# Mutating a minibinder against a KaiC-like protein

The surface covered by this minibinder was a mostly helical patch, mixing hydrophobic and charged side chains, on a KaiC-like domain-containing protein from Methanomicrobiales. Nothing here was measured; every structure and outcome was predicted.

Target sequence: MNHGQLKTSGIPSLDLVIGGGYQAGSRIIVYGSPLSGIDSLASRFADANGGIHLILDEEAQDGMVPAAGLSIEDLAFDIRGDSAIIDSLSTVILNRGIDQAVWLLTIATQVFRSQGGCLLCTMYEGLHPLYEEIRIFRQADVVFHLRSEIHRSQIERSLQIAKYRGMRIPERMIPFIITGDGIELSTTSRVV

Starting binder: LDLENLTPENREIYDDVEEIMRENPGDDEEAKKQFKELRAKYGDDEETYTIMMIIFLELLEAQ

Here is the predicted structure of the unmutated complex.
């Protein structure tokens, strides 16, 4: 049993905020617009942990598994080991429907998660009706909501921990920047 | 699902899936193909298929 090991987010400043990393067997939803940085969070997790990176929304790069044409069964078969990414769960929902996406997150990944595997899924804000989003969020252990806005011709980004099972959730947005080396969370909002 | 306390019906499913894995060592693509074909024996019942999938994934991970 390896449930006591934390899985790094791949972002040291985020790991500090969440107590060192994700609990073993966690389902992490990274939710936001395409400009909010959800792909960057997924990339940091993949780079730090390896594992299976199922890419549905773009052409697969080295180290990714092309998944756009896979059945829900084949997606399930590929989710193995100690970490995996579905990029994006939104495309799974659009292609296969919400019931099959929920089945994937619950039943089809049951063994993976019982062995301590952490599953990170990206999901686009504004693409799905609210009841579908709620069904996904109810299954998640962690939900990050990433936001972006334009202020003085600059993109400003923030992360909200919308759900984190077993942890007291900070009630504020956490500003962050995307650098060439990764993501850096800040305690200073709106630095001029 | 408790793999040590299977009903006779679920035991039959377990044995069929185990045979697929045993006959296809190191050939996951053929094992997946035969698993999909096995579904025809047990019908389209969602509960039965879920049990088949859990067993297959358990055995695949144990390799």
């Amino acid at each position: 049993m390896n449930h006591g090991q934390l899985k790094t987010s791949g972002i040291p400043s985020l790991d500090l905020v969440i107590g060192g990393g994700y609990q073993a067997g966690s389902r992490i939803i990274v939710y936001g617009s395409p400009l909010s940085g959800i792909d960057s969070l997924a990339s940091r997790f993949a780079d730090a942990n390896g594992g299976i990176h199922l890419i549905l929304d773009e052409e697969a790069q080295d180290g990714m598994v092309p998944a756009a044409g896979l059945s829900i069964e084949d997606l399930a078969f590929d989710i193995r080991g100690d970490s995996a990414i579905i990029d994006s769960l939104s495309t799974v929902i659009l292609n296969r429907g919400i019931d099959q996406a929920v089945w994937l997150l619950t039943i089809a990944t049951q063994v993976f998660r019982s062995q301590g595997g952490c599953l990170l899924c990206t999901m686009y804000e504004g693409l799905h009706p609210l009841y579908e989003e709620i069904r996904i969020f109810r299954q998640a252990d962690v939900v990050f909501h990433l936001r972006s806005e334009i202020h003085r011709s600059q993109i400003e980004r923030s992360l909200q921990i919308a759900k984190y099972r077993g942890m007291r959730i900070p009630e504020r947005m956490i500003p962050f920047i995307i650098t060439g080396d990764g993501i850096e969370l800040s305690t200073t909002s709106r630095v001029v | 699902l408790d793999l040590e306390n299977l009903t006779p019906e679920n035991r039959e499913i377990y044995d069929d899936v185990e045979e697929i894995m045993r006959e296809n060592p190191g050939d996951d693509e053929e094992a997946k193909k035969q698993f999909k074909e096995l579904r025809a024996k047990y019908g389209d019942d969602e509960e039965t298929y879920t049990i088949m999938m859990i067993i297959f994934l358990e055995l695949l991970e144990a390799q």

Each variant was made from the best design so far, called the template. The first template was the starting binder, which could not be placed reliably on the target.

## Variant 1

When introduced into the binder, threonine 50 to isoleucine and phenylalanine 56 to tyrosine impaired predicted binding. Helix 3 lost one hydroxyl and gained another, but without a trustworthy pose, no contact explained the decline.

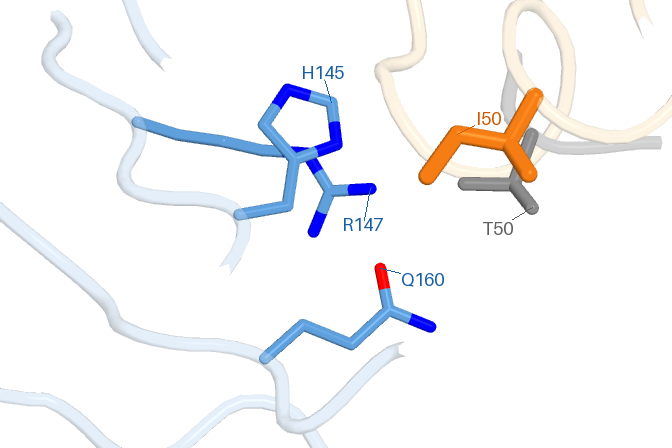
Thr50Ile with target His145, Arg147 and Gln160, the old binder overlaid on the new pose (old side chain gray, new orange, target blue). Dashes in these pictures mark polar contacts in a single prediction; only those that persist from model to model count as bonds in the text.

## Variant 2

Mutating methionine 53 to arginine and leucine 60 to glutamate did essentially nothing to predicted binding. Two hydrophobic side chains on helix 3 became charged, the placement stayed uncertain, and the template was retained.

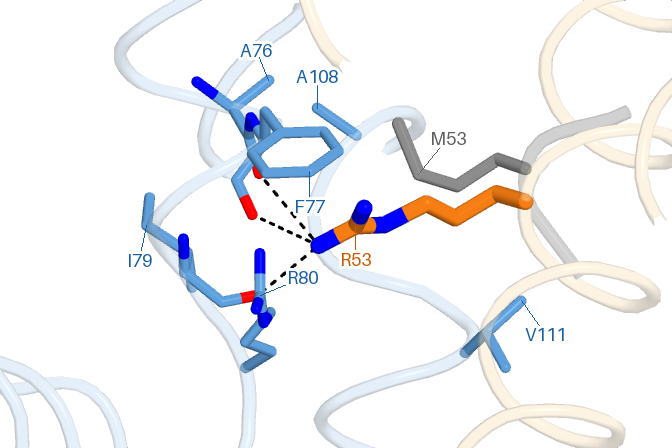
Met53Arg with target Phe77, Arg80 and Ala108, the old binder overlaid on the new pose.

## Variant 3

Weaker binding was computed for phenylalanine 56 to tyrosine with leucine 57 to aspartate. Both made helix 3 more polar, though no dependable interface showed whether that mattered.

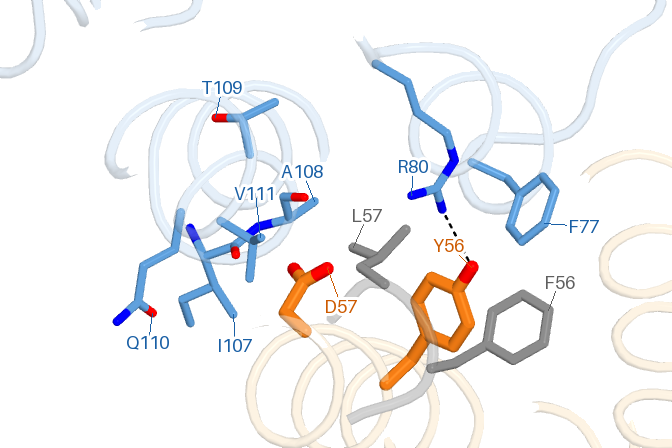
Leu57Asp and Phe56Tyr with target Phe77, Arg80, Ile107 and Val111.

## Variant 4

With lysine 32 to isoleucine and glutamate 61 to tyrosine, the variant performed worse than the template in the predictions. Helices 2 and 3 each lost a charge, and their contacts remained unresolved.

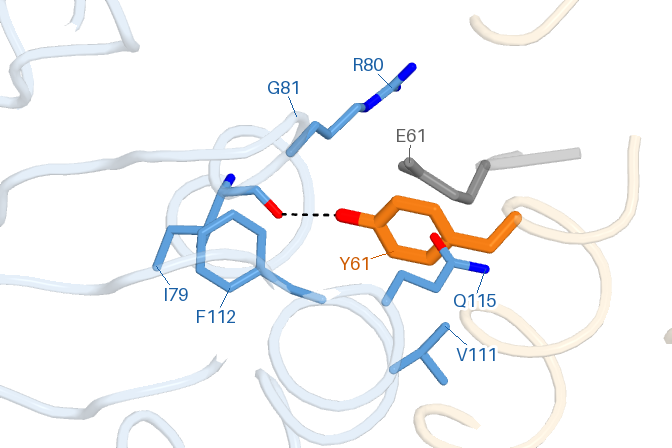
Glu61Tyr with target Arg80, Gly81, Val111 and Gln115.

## Variant 5

Aspartate 28 to glutamate and methionine 53 to phenylalanine seemed to leave modelled complex formation unaffected. A longer acid on helix 2 and an aromatic ring on helix 3 did not settle the pose, and the pair was set aside.

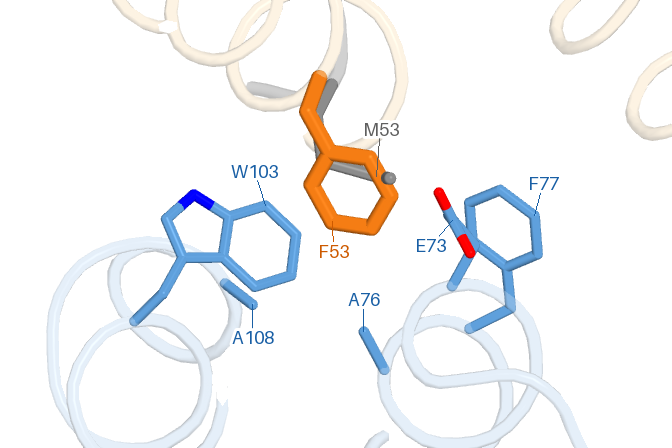
Met53Phe with target Ala76, Phe77, Trp103 and Ala108.

## Variant 6

With leucine 57 to valine and leucine 60 to tyrosine, predicted binding suffered. Valine suits helices less well than leucine, a possible cost to helix 3, but no reliable contacts were available to interpret.

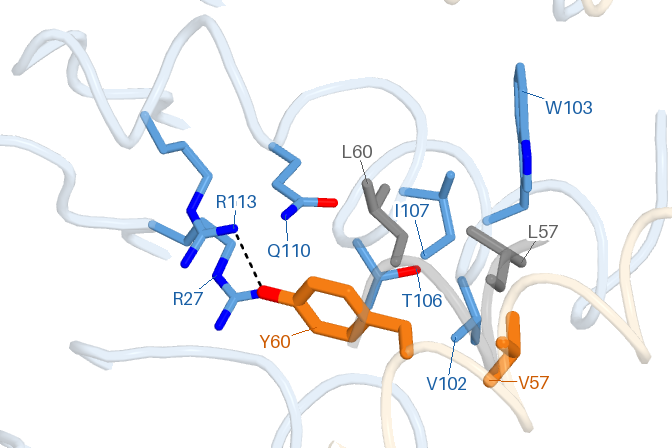
Leu57Val and Leu60Tyr with target Trp103, Ile107 and Gln110, the old binder overlaid on the new pose.

## Variant 7

Introduced together, isoleucine 54 to valine and glutamate 61 to leucine impaired computed binding. They shortened a hydrophobic side chain and removed a charge on helix 3; the uncertain placement left the cause open.

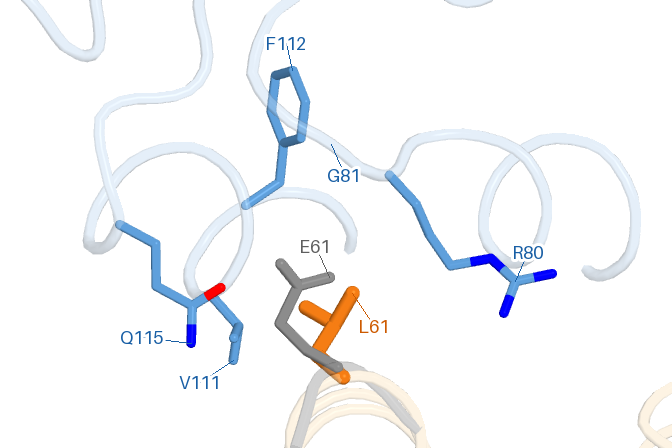
Glu61Leu with target Arg80, Val111 and Gln115.

## Variant 8

What aspartate 28 to glutamate and methionine 53 to asparagine did to predicted binding was reduce it. This variant differed from variant 5 only at position 53, suggesting that a small polar amide served less well there than phenylalanine, although neither had a settled pose.

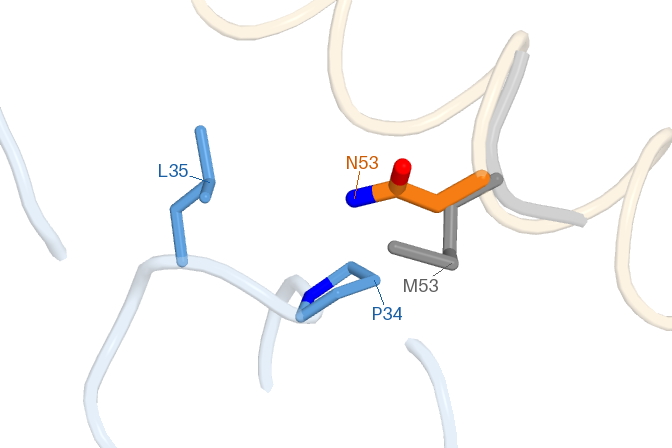
Met53Asn with target Pro34 and Leu35, the old binder overlaid on the new pose.

## Variant 9

For tyrosine 49 to histidine and glutamate 61 to tryptophan, computed binding was about unaltered. The new rings on helix 3 produced no well-defined interface, and the starting binder remained the template.

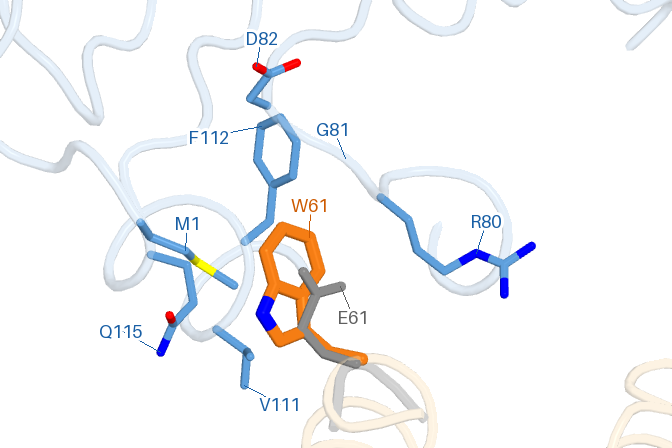
Glu61Trp with target Arg80, Val111, Phe112 and Gln115.

## Variant 10

With threonine 50 to aspartate and leucine 57 to methionine, the variant was predicted to perform far better than the template. Helix 3 now had a definite position. Binder Asp50 hydrogen-bonded to target Trp103 and lay against Ile107, while binder Met57 nestled among target Phe77, Arg80 and Val111.

A carboxylate can accept a hydrogen bond from tryptophan's ring NH, and flexible, unbranched methionine can adapt to an uneven surface. Either or both could have driven the gain. This variant became the template.

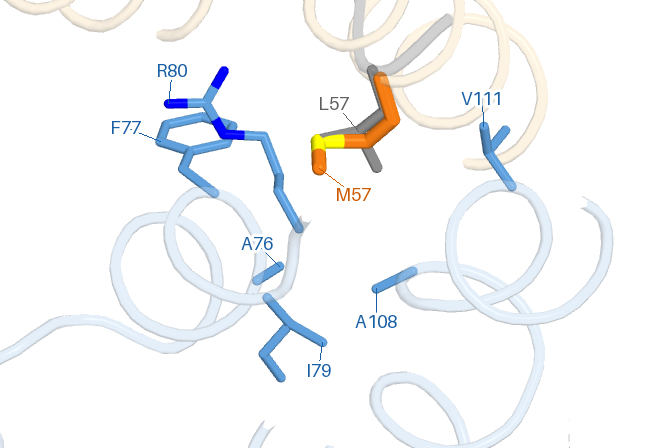
Leu57Met with target Phe77, Arg80 and Val111.

## Variant 11

Tyrosine 49 to histidine and leucine 60 to aspartate seemed to strongly disfavor modelled complex formation. In the template, binder Tyr49 hydrogen-bonded to target Glu73 and leaned on Trp103, while binder Leu60 rested against target Arg80. The variant lost its reliable pose. Histidine may have been too short to reach Glu73, and aspartate offered little nonpolar surface for arginine's long stem.

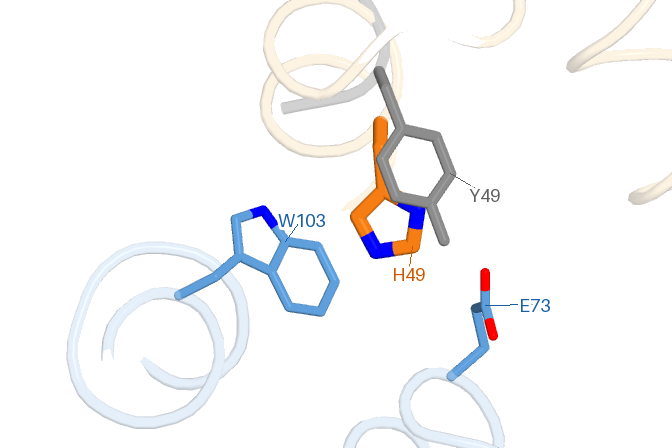
Tyr49His with target Glu73 and Trp103, the variant overlaid on the earlier design's pose.

## Variant 12

With lysine 36 to glycine and glutamate 61 to aspartate, expected binding suffered. On helix 2, binder Lys36 had formed a salt bridge with target Asp74; glycine made no lasting contact. Binder Glu61 had touched target Arg80, Val111 and Gln115 and hydrogen-bonded to the Gly81 backbone, whereas aspartate only grazed Arg80 and Gln115. The lost charge pair and the shorter reach were both plausible causes.

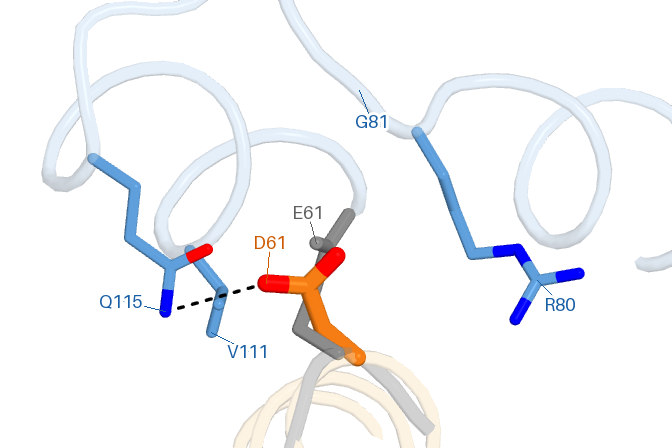
Glu61Asp with target Arg80, Gly81, Val111 and Gln115.

## Variant 13

When introduced into the template, phenylalanine 56 to tyrosine and methionine 57 to isoleucine severely impaired predicted binding. Both original residues had pressed against target Phe77, with Met57 also reaching Arg80 and Val111; afterwards the binder could not be placed with confidence. An added hydroxyl or a branched side chain may have fitted this hydrophobic spot poorly.

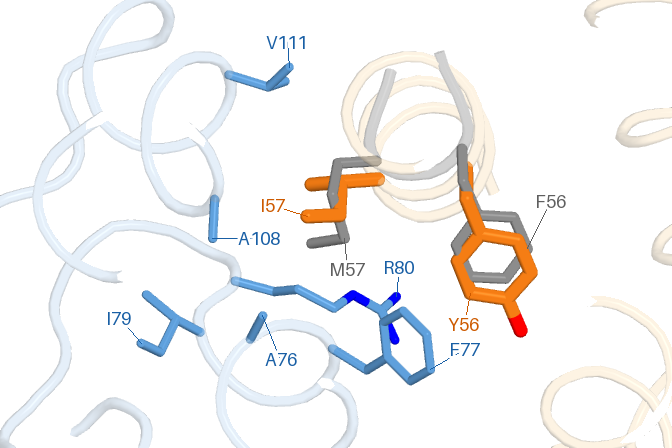
Met57Ile and Phe56Tyr with target Phe77, Arg80 and Val111.

## Variant 14

Mutating threonine 7 to serine and glutamate 58 to isoleucine did essentially nothing to computed binding. Binder position 7, in a loop, made no persistent target contact either way. On helix 3, Ile58 met target Val111 as glutamate had, while binder Glu61 lost its contact with that valine. The template stayed unchanged.

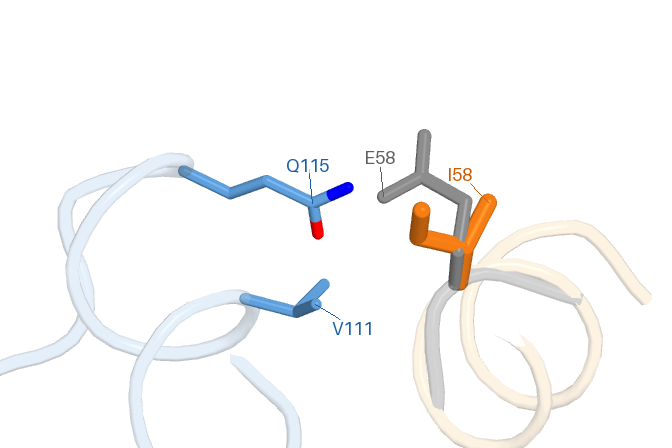
Glu58Ile with target Val111 and Gln115.

## Variant 15

For alanine 31 to glutamine and methionine 53 to phenylalanine, the computed result was tighter binding. Binder position 31, on helix 2, had no regular target contact before or after. Phe53 kept methionine's contacts with target Phe77, Trp103 and Ala108 and added Ala76.

The ring may have filled this aromatic-lined site more fully, although the two mutations were not separated. It had brought no gain in variant 5, with a different partner mutation and no settled pose. Both mutations were carried forward.

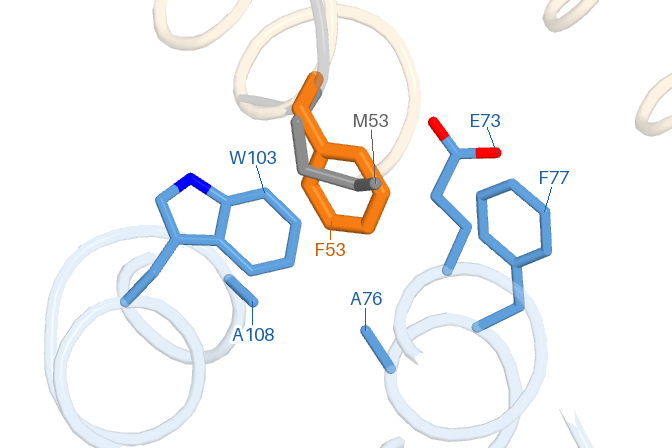
Met53Phe with target Ala76, Phe77, Trp103 and Ala108.

## Variant 16

With aspartate 28 to glutamate and glutamate 58 to methionine, the variant performed better than the template in the predictions. Binder Glu28 preserved aspartate's salt bridge to target Arg80. Binder Glu58 had only brushed target Val111 and Gln115 in this template, whereas Met58 sat against Val111.

Better nonpolar packing was a possible reason, but isoleucine had also touched that valine in variant 14 without benefit, and the longer acid may have contributed. Both mutations were kept.

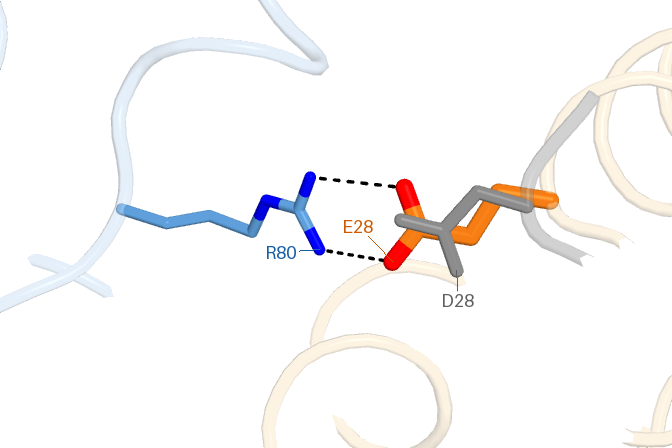
Asp28Glu with target Arg80.

## The best design and what the target favored

Variant 16 was the best design, predicted to bind far better than the start. It carried Glu28, Gln31, Asp50, Phe53, Met57 and Met58.

Final binder: LDLENLTPENREIYDDVEEIMRENPGDEEEQKKQFKELRAKYGDDEETYDIMFIIFMMLLEAQ

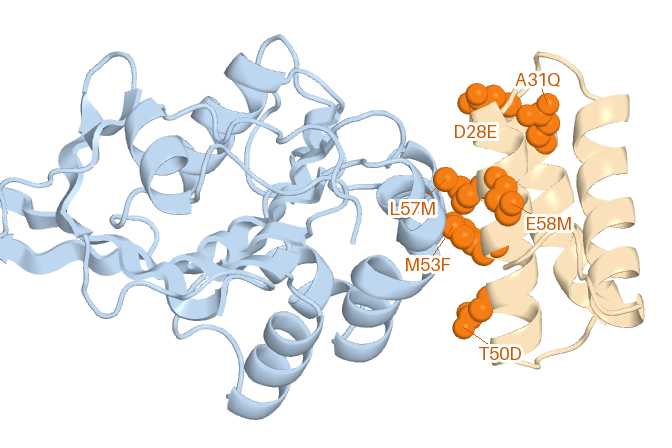
The final complex, target pale blue and binder pale orange, with side chains that differ from the start as orange spheres.

The predictions favored a hydrophobic center, supplied mainly by binder helix 3. Aromatic Phe35, Phe53 and Phe56 and flexible Met57 gathered around target Phe77, while binder Ile54 met target Ile107 and Gln110, and both methionines covered target Val111.

Around that center they favored matched polar groups: binder Tyr49 and Asp50 hydrogen-bonding to target Glu73 and Trp103, respectively, and a long acid at 61 reaching the target's Gly81 backbone. An acid at binder position 28 paired with target Arg80, and a lysine at 36 with target Asp74.

The predictions argued against tyrosine at binder position 56, asparagine at 53, and aspartate, valine or isoleucine at 57. Once the interface was defined, they also disfavored shortening Lys36, Tyr49, Leu60 or Glu61. Because mutations came in pairs, these cautions applied most firmly to the combinations tried.